# A nanobody interface with a CopG-family protein

The target was a ribbon-helix-helix protein of the CopG family from Bacillota, or possibly one domain of it.

Target sequence: MATTNITVRLEDFLLDQVDDYCKKNEITRSDLIRNSLLEKLKEPDILQVSEADIKSKIEKSYKLLDINFETQKFIVAKGVRSISFSYELQDNNKQLVIRDSIGRIVQIISML

Starting nanobody, numbered sequentially along the chain: QLQLQESGPGLVKPSETLSLTCTVSGGSISTSGYLWGWIRQPPGKGLEWIGYIFNTRITVYNPSLENRVTISVDTSKNQFSLKLSSVTAADTAVYYCARRYVSVDYPGGPVYRGQGTLVTVSS

Here is the predicted structure of the unmutated complex.
């Protein structure tokens, strides 16, 4: 595995904090820096969500009449009236955002 | 050509159950995207939805009536029905069965209804 040395300047107070942390946790400066960079650069954690999961979450909040997964729109009953909404997954599929027909957010549902 | 025909007793005694059947011909009640339901018009008043069933699975009732209303479907007979319990004189009306197309892209189509049948609640 190829490695490359880099050099960075740190203020004395920050380096003291680094050295204190490394001593307490029995790791090297290189370990701390490498692990921190790996953590910062890791790929986002995307939740796996099915169409059935989406329908189930919507049905908990709404009397669902119909849903179109391709256009991401659905119709619900409120009394005898039909109301159209849209949905969108956000935050790595962890949130289901519900909007009315003019695009205003009316609800955000956790998929977790 | 689609036709909706109401049938049932025209006279119902107070406190009893009003029961009507709608027979559908010229089309299937199982066709996707349609709601099938009941509308009434009391004498001298406007039309009022009682409720409907959508895609033969999802029932929706007028909140003012929901504790007294049952709408059901019999797909083998291509029929749907209304039961309204504990009737009073206020339930005297012309009752219509009705169909409406509803989809995510077309949230409200025109209402297609039958000729109507008068139901009188009287001793």
């Amino acid at each position: 595995m190829a490695t490359t040395n880099i050099t960075v300047r740190l203020e004395d107070f920050l380096l003291d904090q680094v050295d204190d942390y490394c001593k307490k946790n029995e790791i090297t400066r290189s370990d701390l820096i490498r692990n921190s960079l790996l953590e910062k650069l890791k790929e986002p954690d995307i939740l796996q969500v099915s169409e059935a999961d989406i329908k189930s979450k919507i049905e908990k909040s709404y009397k669902l009449l119909d849903i179109n997964f391709e256009t991401q729109k659905f119709i619900v009953a409120k009394g005898v009236r039909s109301i159209s909404f849209s949905y969108e997954l956000q935050d790595n599929n962890k949130q289901l955002v519900i909007r009315d027909s003019i695009g205003r957010i009316v609800q955000i549902i956790s998929m977790l | 050509q689609l036709q909706l025909q109401e049938s049932g007793p025209g006279l119902v005694k107070p406190s009893e159950t009003l029961s009507l059947t709608c027979t559908v011909s010229g089309g299937s009640i199982s066709t996707s995207g349609y709601l099938w339901g009941w509308i009434r018009q009391p004498p001298g008043k406007g039309l009022e939805w009682i409720g409907y069933i959508f895609n033969t699975r999802i029932t929706v009732y007028n909140p003012s009536l929901e504790n007294r209303v049952t709408i059901s479907v019999d797909t083998s007979k291509n029929q749907f029905s209304l039961k309204l319990s504990s009737v009073t004189a206020a339930d005297t009306a012309v009752y219509y069965c009705a169909r409406r197309y509803v989809s995510v892209d077309y949230p409200g189509g025109p209402v297609y209804r039958g000729q109507g049948t008068l139901v009188t609640v009287s001793s």

All structures and outcomes here came from computational prediction, and none was measured in an assay.

## CDR3 and CDR2 beside target I75, V80 and L65

The first variant carried S103I, replacing a CDR3 serine that only grazed target I75. Upon this replacement, the complex was predicted to form far less readily, and the starting design remained the parent sequence. No reliable binding pose emerged. Although isoleucine might seem a natural partner for I75, its branched side chain may have crowded the loop.

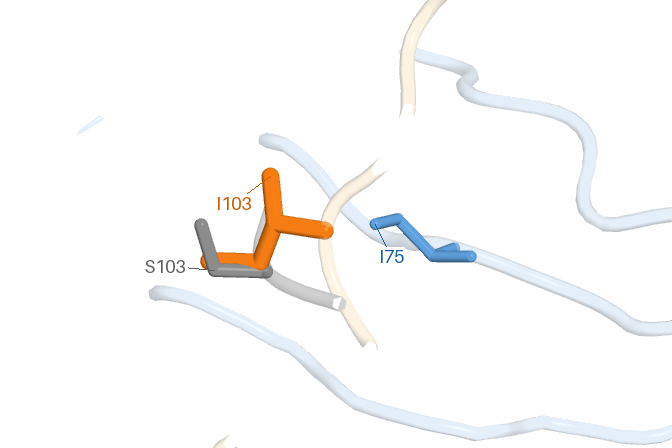
S103I laid onto the parent's pose near target I75, with the old side chain in gray, the new one in orange and the target in blue. These views use one predicted model apiece and draw its polar contacts as dashes; some don't hold up in repeat predictions, and the text doesn't count them.

In CDR2, Y52H replaced a tyrosine that rested against target V80. The binder bearing Y52H was predicted to underperform the parent sequence and could not be placed on the target with confidence. The smaller, more polar histidine ring probably covered the valine less well.

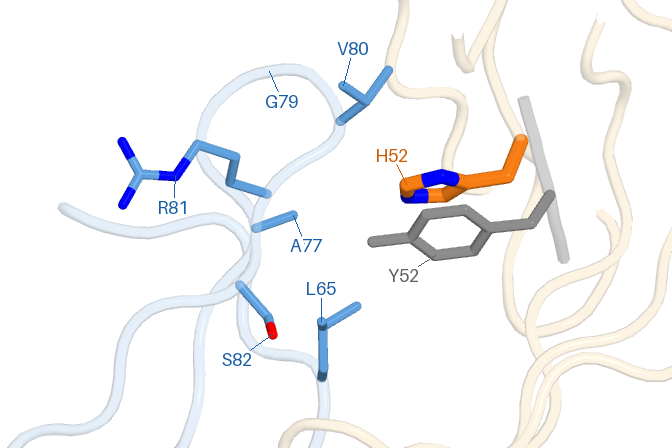
Y52H with target L65, A77 and G79 to S82.

F54R exchanged another CDR2 ring, which lay against target L65 and D66, for arginine. This variant's predicted binding fell below that of the parent sequence, and its pose was uncertain. Arginine could in principle pair with D66, but the result suggested that a ring over L65 was worth more than a complementary charge.

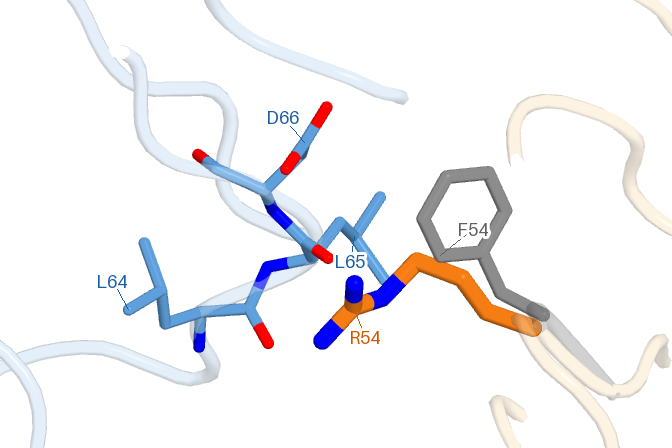
F54R laid onto the parent's pose, with target L64, L65 and D66.

S103Y put a tyrosine in place of the CDR3 serine at the edge of target I75. With this replacement, the complex was expected to form much less readily, and no dependable pose was found. Tyrosine retains a hydroxyl group, so the likelier difficulty was its bulk.

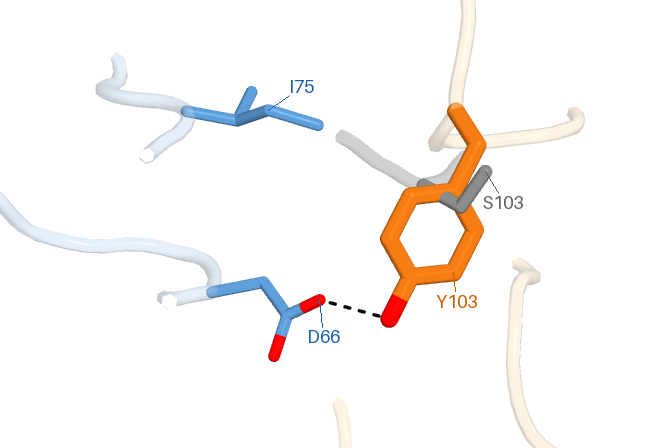
S103Y with target D66 and I75.

## The CDR3 loop and the target strands

V104W enlarged a CDR3 valine that sat against I67, N68, K73, F74 and I75 on the target's strands. In the prediction, the binder bearing V104W performed like the parent sequence, and valine was kept. Tryptophan retained those neighbours, reached target D66 and made a backbone hydrogen bond to target S84, while binder P107 settled against target S82 and I83. The site apparently had room for a large nonpolar group, though the added contacts brought no net benefit.

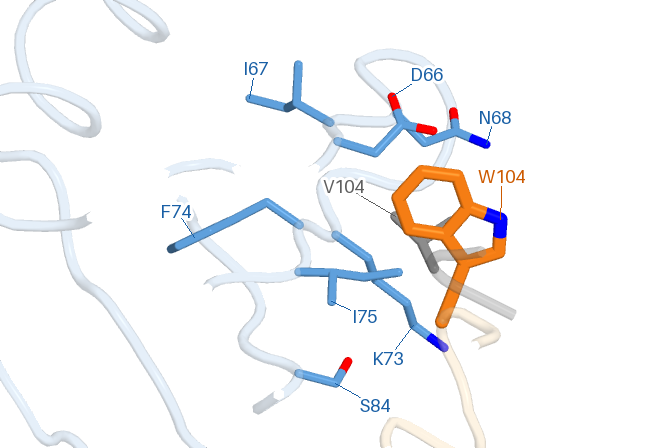
V104W with target D66 to N68, K73 to I75 and S84.

V60M/D105Y changed a CDR2 valine in contact with target A77 and a CDR3 aspartate that lightly touched target N68 and K73. The variant's computed binding was far poorer than that of the parent sequence, with no trustworthy pose. Added bulk at either site or loss of the negative charge could have been responsible, but the two replacements were not tested separately.

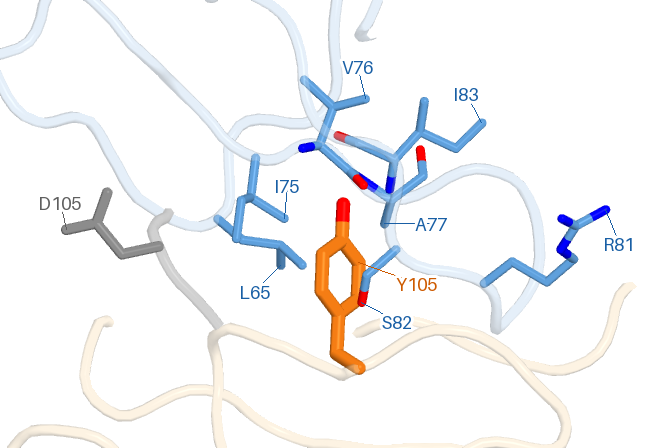
D105Y laid onto the parent's pose, with target residues including L65, I75, A77 and S82.

S103F replaced the binder serine bordering target I75 with phenylalanine. Upon this change, the modelled complex formed far less readily, and its geometry was unresolved. Isoleucine, tyrosine and phenylalanine had now behaved alike, suggesting that the loop needed a small residue here to lie properly against the target.

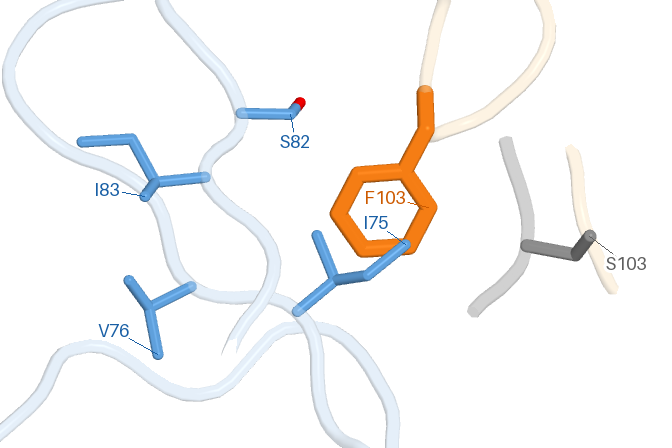
S103F laid onto the parent's pose, with target I75, V76, S82 and I83.

Farther along CDR3, P107D removed a proline that made only glancing contact with target I75 and S82. The binder bearing P107D was predicted to fall far short of the parent sequence and had no well-defined pose. Such slight contacts did not explain the loss. Proline may have held the loop in shape, or a carboxylate may have been unwelcome near I75.

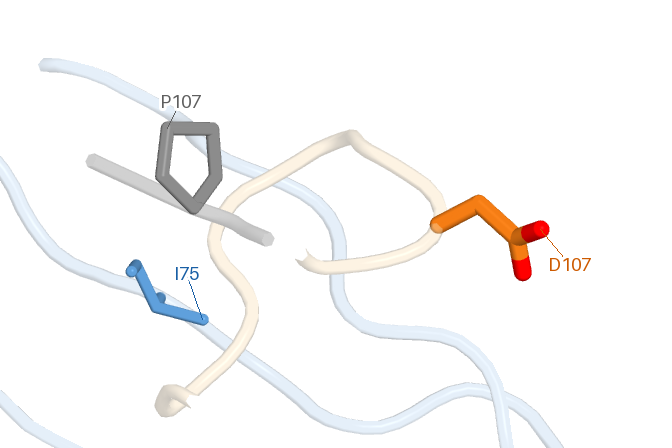
P107D laid onto the parent's pose, with target I75.

## CDR2 along target K63 to D66 and V80

I58Y replaced a CDR2 isoleucine that leaned on target L65. The variant's predicted binding paralleled that of the parent sequence, which was retained. The tyrosine lay against target K63 and L64 instead and hydrogen-bonded to the L64 backbone. Binder R57 also gained a salt bridge with target E59, and binder V60 met target G79. One set of contacts seemed to have been traded for another of similar value.

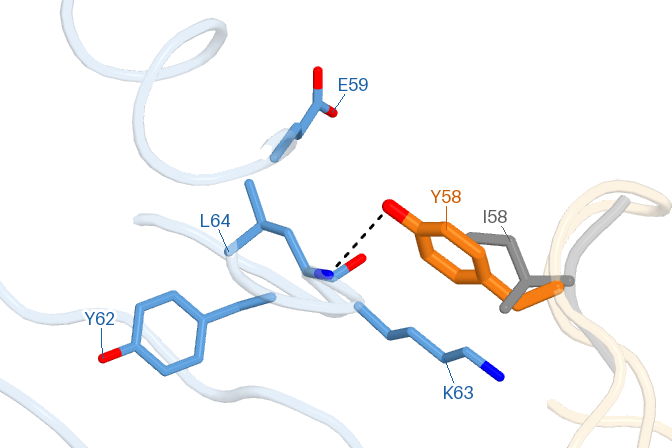
I58Y with the parent laid onto the variant's pose, showing target E59, Y62, K63 and L64.

Y52R/S103K placed positive charges at the binder tyrosine covering target V80 and at the serine beside target I75. Upon this double replacement, the complex was predicted to form far less readily, and no convincing arrangement emerged. The loss could not be assigned to either change, although removing the tyrosine and enlarging the serine had each been unfavourable in earlier variants.

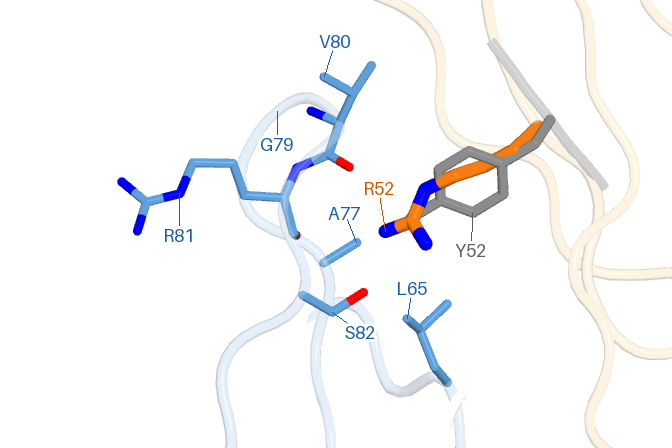
Y52R laid onto the parent's pose, with target L65, A77 and G79 to S82.

Y52T shortened the same CDR2 side chain over target V80 to threonine. The binder bearing it was computed to underperform the parent sequence by a wide margin, and its placement was uncertain. The loss was greater than with histidine, which at least kept a ring. That order was consistent with a need for a broad aromatic surface that could reach V80.

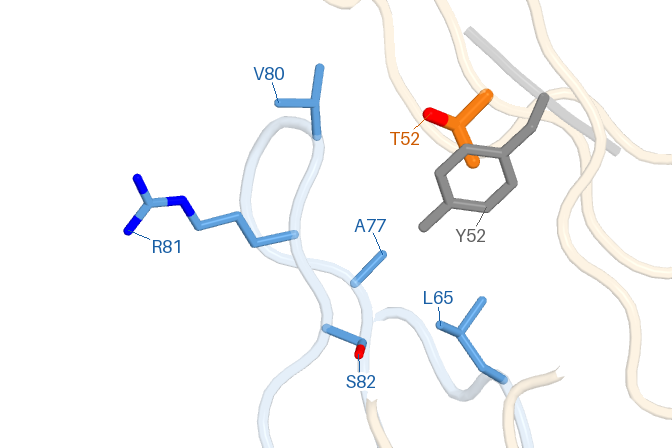
Y52T with target L65, A77, V80, R81 and S82.

F54Y added a hydroxyl group to the CDR2 ring lying on target L65 and D66. The variant's predicted binding surpassed that of the parent sequence, and F54Y was carried forward. Tyrosine kept both contacts, and binder V60 gained one with target K63. No new hydrogen bond appeared to explain the gain. Plausibly, a ring with a polar edge suited a surface made of a leucine and an aspartate.

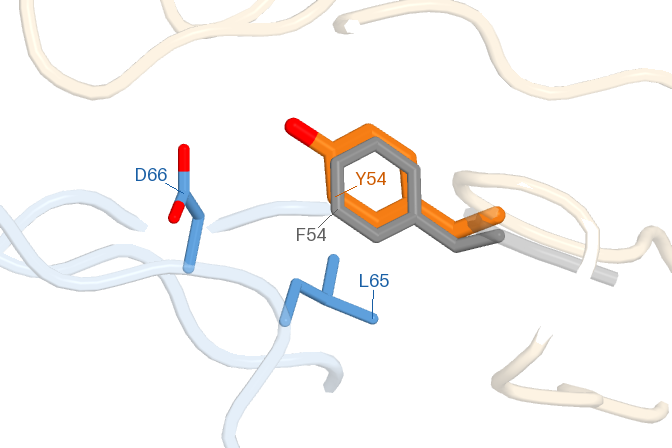
F54Y with target L65 and D66.

## CDR1 and CDR3 near target S82 and S84

S32R/L35Q altered two CDR1 residues, neither of which had been in steady contact with the target. Upon these replacements, the complex was predicted to form more readily, and both entered the parent sequence. Binder Q35 formed a hydrogen bond to target S82, whereas R32 had no consistent partner at this stage, and binder V104 lost its contact with target N68. The amide meeting a serine hydroxyl offered the most visible explanation, but neither replacement was tested alone.

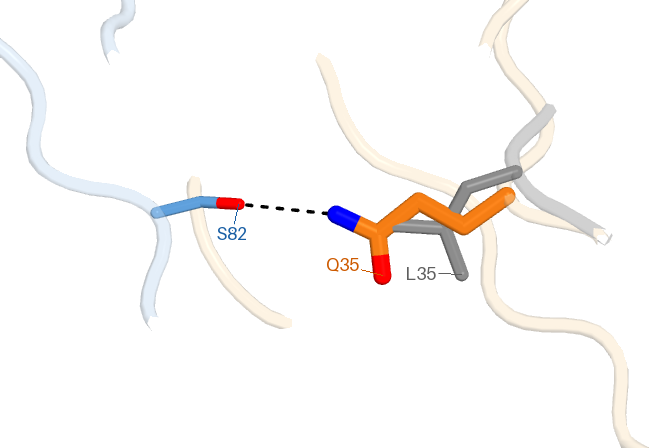
L35Q with target S82.

V104P replaced the CDR3 valine, which in this parent sequence touched target K73, F74 and I75 and made a backbone hydrogen bond to target S84. The binder bearing V104P was predicted to outperform the parent sequence and took its place. Proline kept these interactions and extended to target D66, I67 and N68. Binder D105 exchanged a salt bridge with target K73 for hydrogen bonds to target N68 and T71, and binder Y54 regained contact with target D66.

Tryptophan had reached the same target residues without benefit, albeit in an earlier background, so coverage alone was an unlikely explanation. Proline restricts the backbone as well as offering a compact nonpolar ring, and it may have fixed the loop in a shape that positioned the neighbouring aspartate.

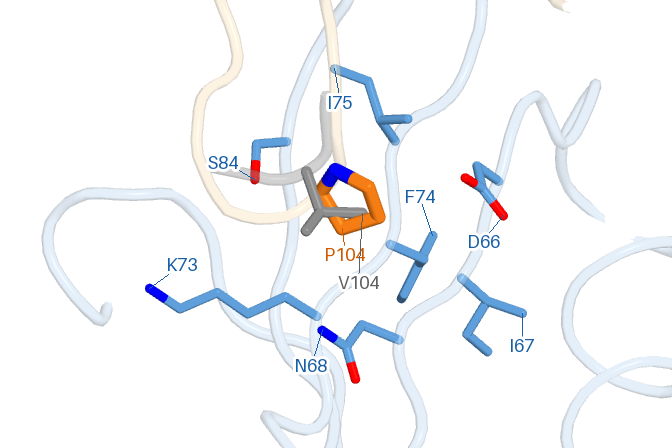
V104P with target D66 to N68, K73 to I75 and S84.

## The CDR2 margin

N55D/T59D introduced two acidic residues into CDR2, where N55 had brushed target D66 and T59 had made a backbone hydrogen bond to target K63. The variant's modelled binding matched that of the parent sequence, and neither replacement was kept. Binder D55 had no steady contact, D59 preserved the hydrogen bond, and R57 gained one to the backbone of target L65. A main-chain interaction can survive a change of side chain, which probably accounted for the tolerance at position 59.

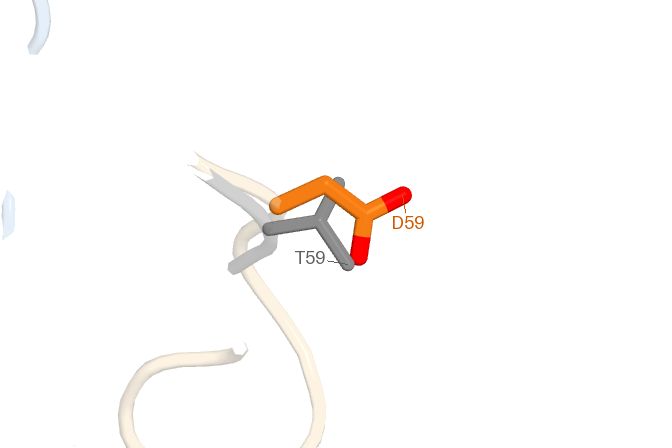
T59D, with no target residue close enough to be drawn.

Y61M replaced a CDR2 tyrosine that only skimmed target G79 and V80. Upon this replacement, the complex was expected to form about as readily as before, and the parent sequence stood. Methionine made the same marginal contacts, suggesting that this ring, unlike that of binder Y52, contributed little to recognition.

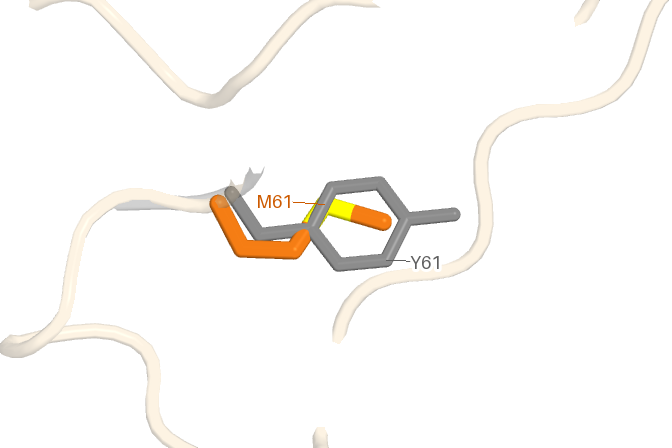
Y61M, with no target residue near enough to be shown.

## Around target D66 and N68

R32Y/Y54W changed two binder residues adjoining target D66. By now R32 formed a salt bridge with that aspartate, while Y54 lay against it and target L65. The binder bearing both replacements was predicted to perform far below the parent sequence, and it could not be positioned reliably. Loss of the charge pair, a poor fit of the larger indole ring, or both could have been the cause.

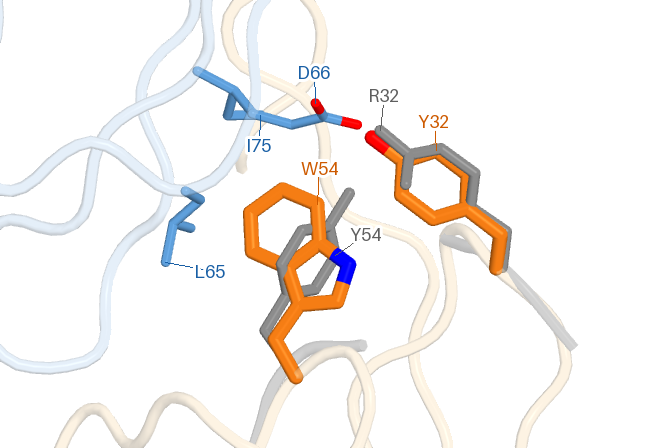
R32Y/Y54W laid onto the parent's pose, with target L65, D66 and I75.

P104Q substituted glutamine for the CDR3 proline that spanned target D66 to N68 and K73 to I75. The variant's predicted binding was far weaker than that of the parent sequence. Glutamine held on to target K73, F74 and I75 and kept the backbone hydrogen bond to target S84, but it lost D66, I67 and N68. Binder D105 gave up its hydrogen bonds to target N68 and T71, along with its packing against T71, and returned to the salt bridge with target K73. Binder P107 gained contact with target S82. This near reversal of the changes seen with V104P supported the inference that proline organised the surrounding loop in a way a flexible, polar residue could not.

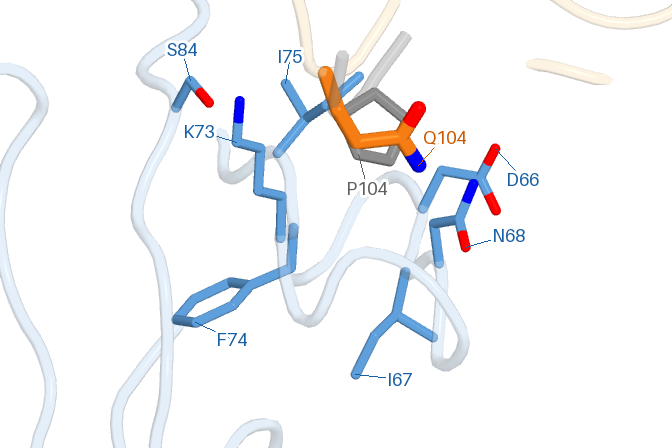
P104Q with target D66 to N68, K73 to I75 and S84.

## The interface as a whole

The best design carried S32R/L35Q/F54Y/V104P. Its predicted binding was far better than that of the starting nanobody, and its interface was modelled with confidence.

Final sequence: QLQLQESGPGLVKPSETLSLTCTVSGGSISTRGYQWGWIRQPPGKGLEWIGYIYNTRITVYNPSLENRVTISVDTSKNQFSLKLSSVTAADTAVYYCARRYVSPDYPGGPVYRGQGTLVTVSS

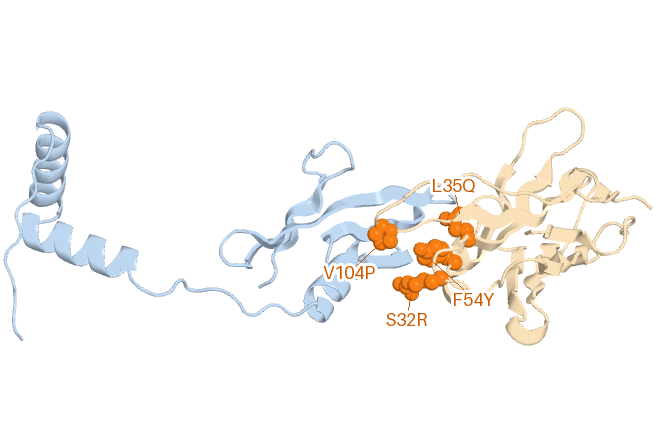
The whole final complex, with the target in pale blue, the binder in pale orange and the side chains that differ from the start as orange spheres.

The predictions favoured a binder that covered the target's exposed nonpolar residues and supplied polar partners around them. In CDR2, this meant tyrosine at position 52, joining framework W49 on target V80, and tyrosine at position 54 over target L65 and D66. In CDR3, it meant V102 against target I75, a small residue at 103 and prolines at 104 and 107, with D105 hydrogen-bonding to target N68 and T71. In CDR1, arginine at 32 and glutamine at 35 were favoured as a pair, ultimately meeting target D66 and S82, respectively.

Binder positions 55, 58, 59 and 61 accepted the replacements tried without clear gain. The changes to avoid, according to the predictions, were bulk at 103, a smaller polar residue at 52, arginine at 54, glutamine at 104 and aspartate at 107, as well as the combinations V60M/D105Y, Y52R/S103K and R32Y/Y54W. Light contact was no guarantee of tolerance, since binder S103 and P107 scarcely met the target at the start and yet were among the positions most sensitive to replacement.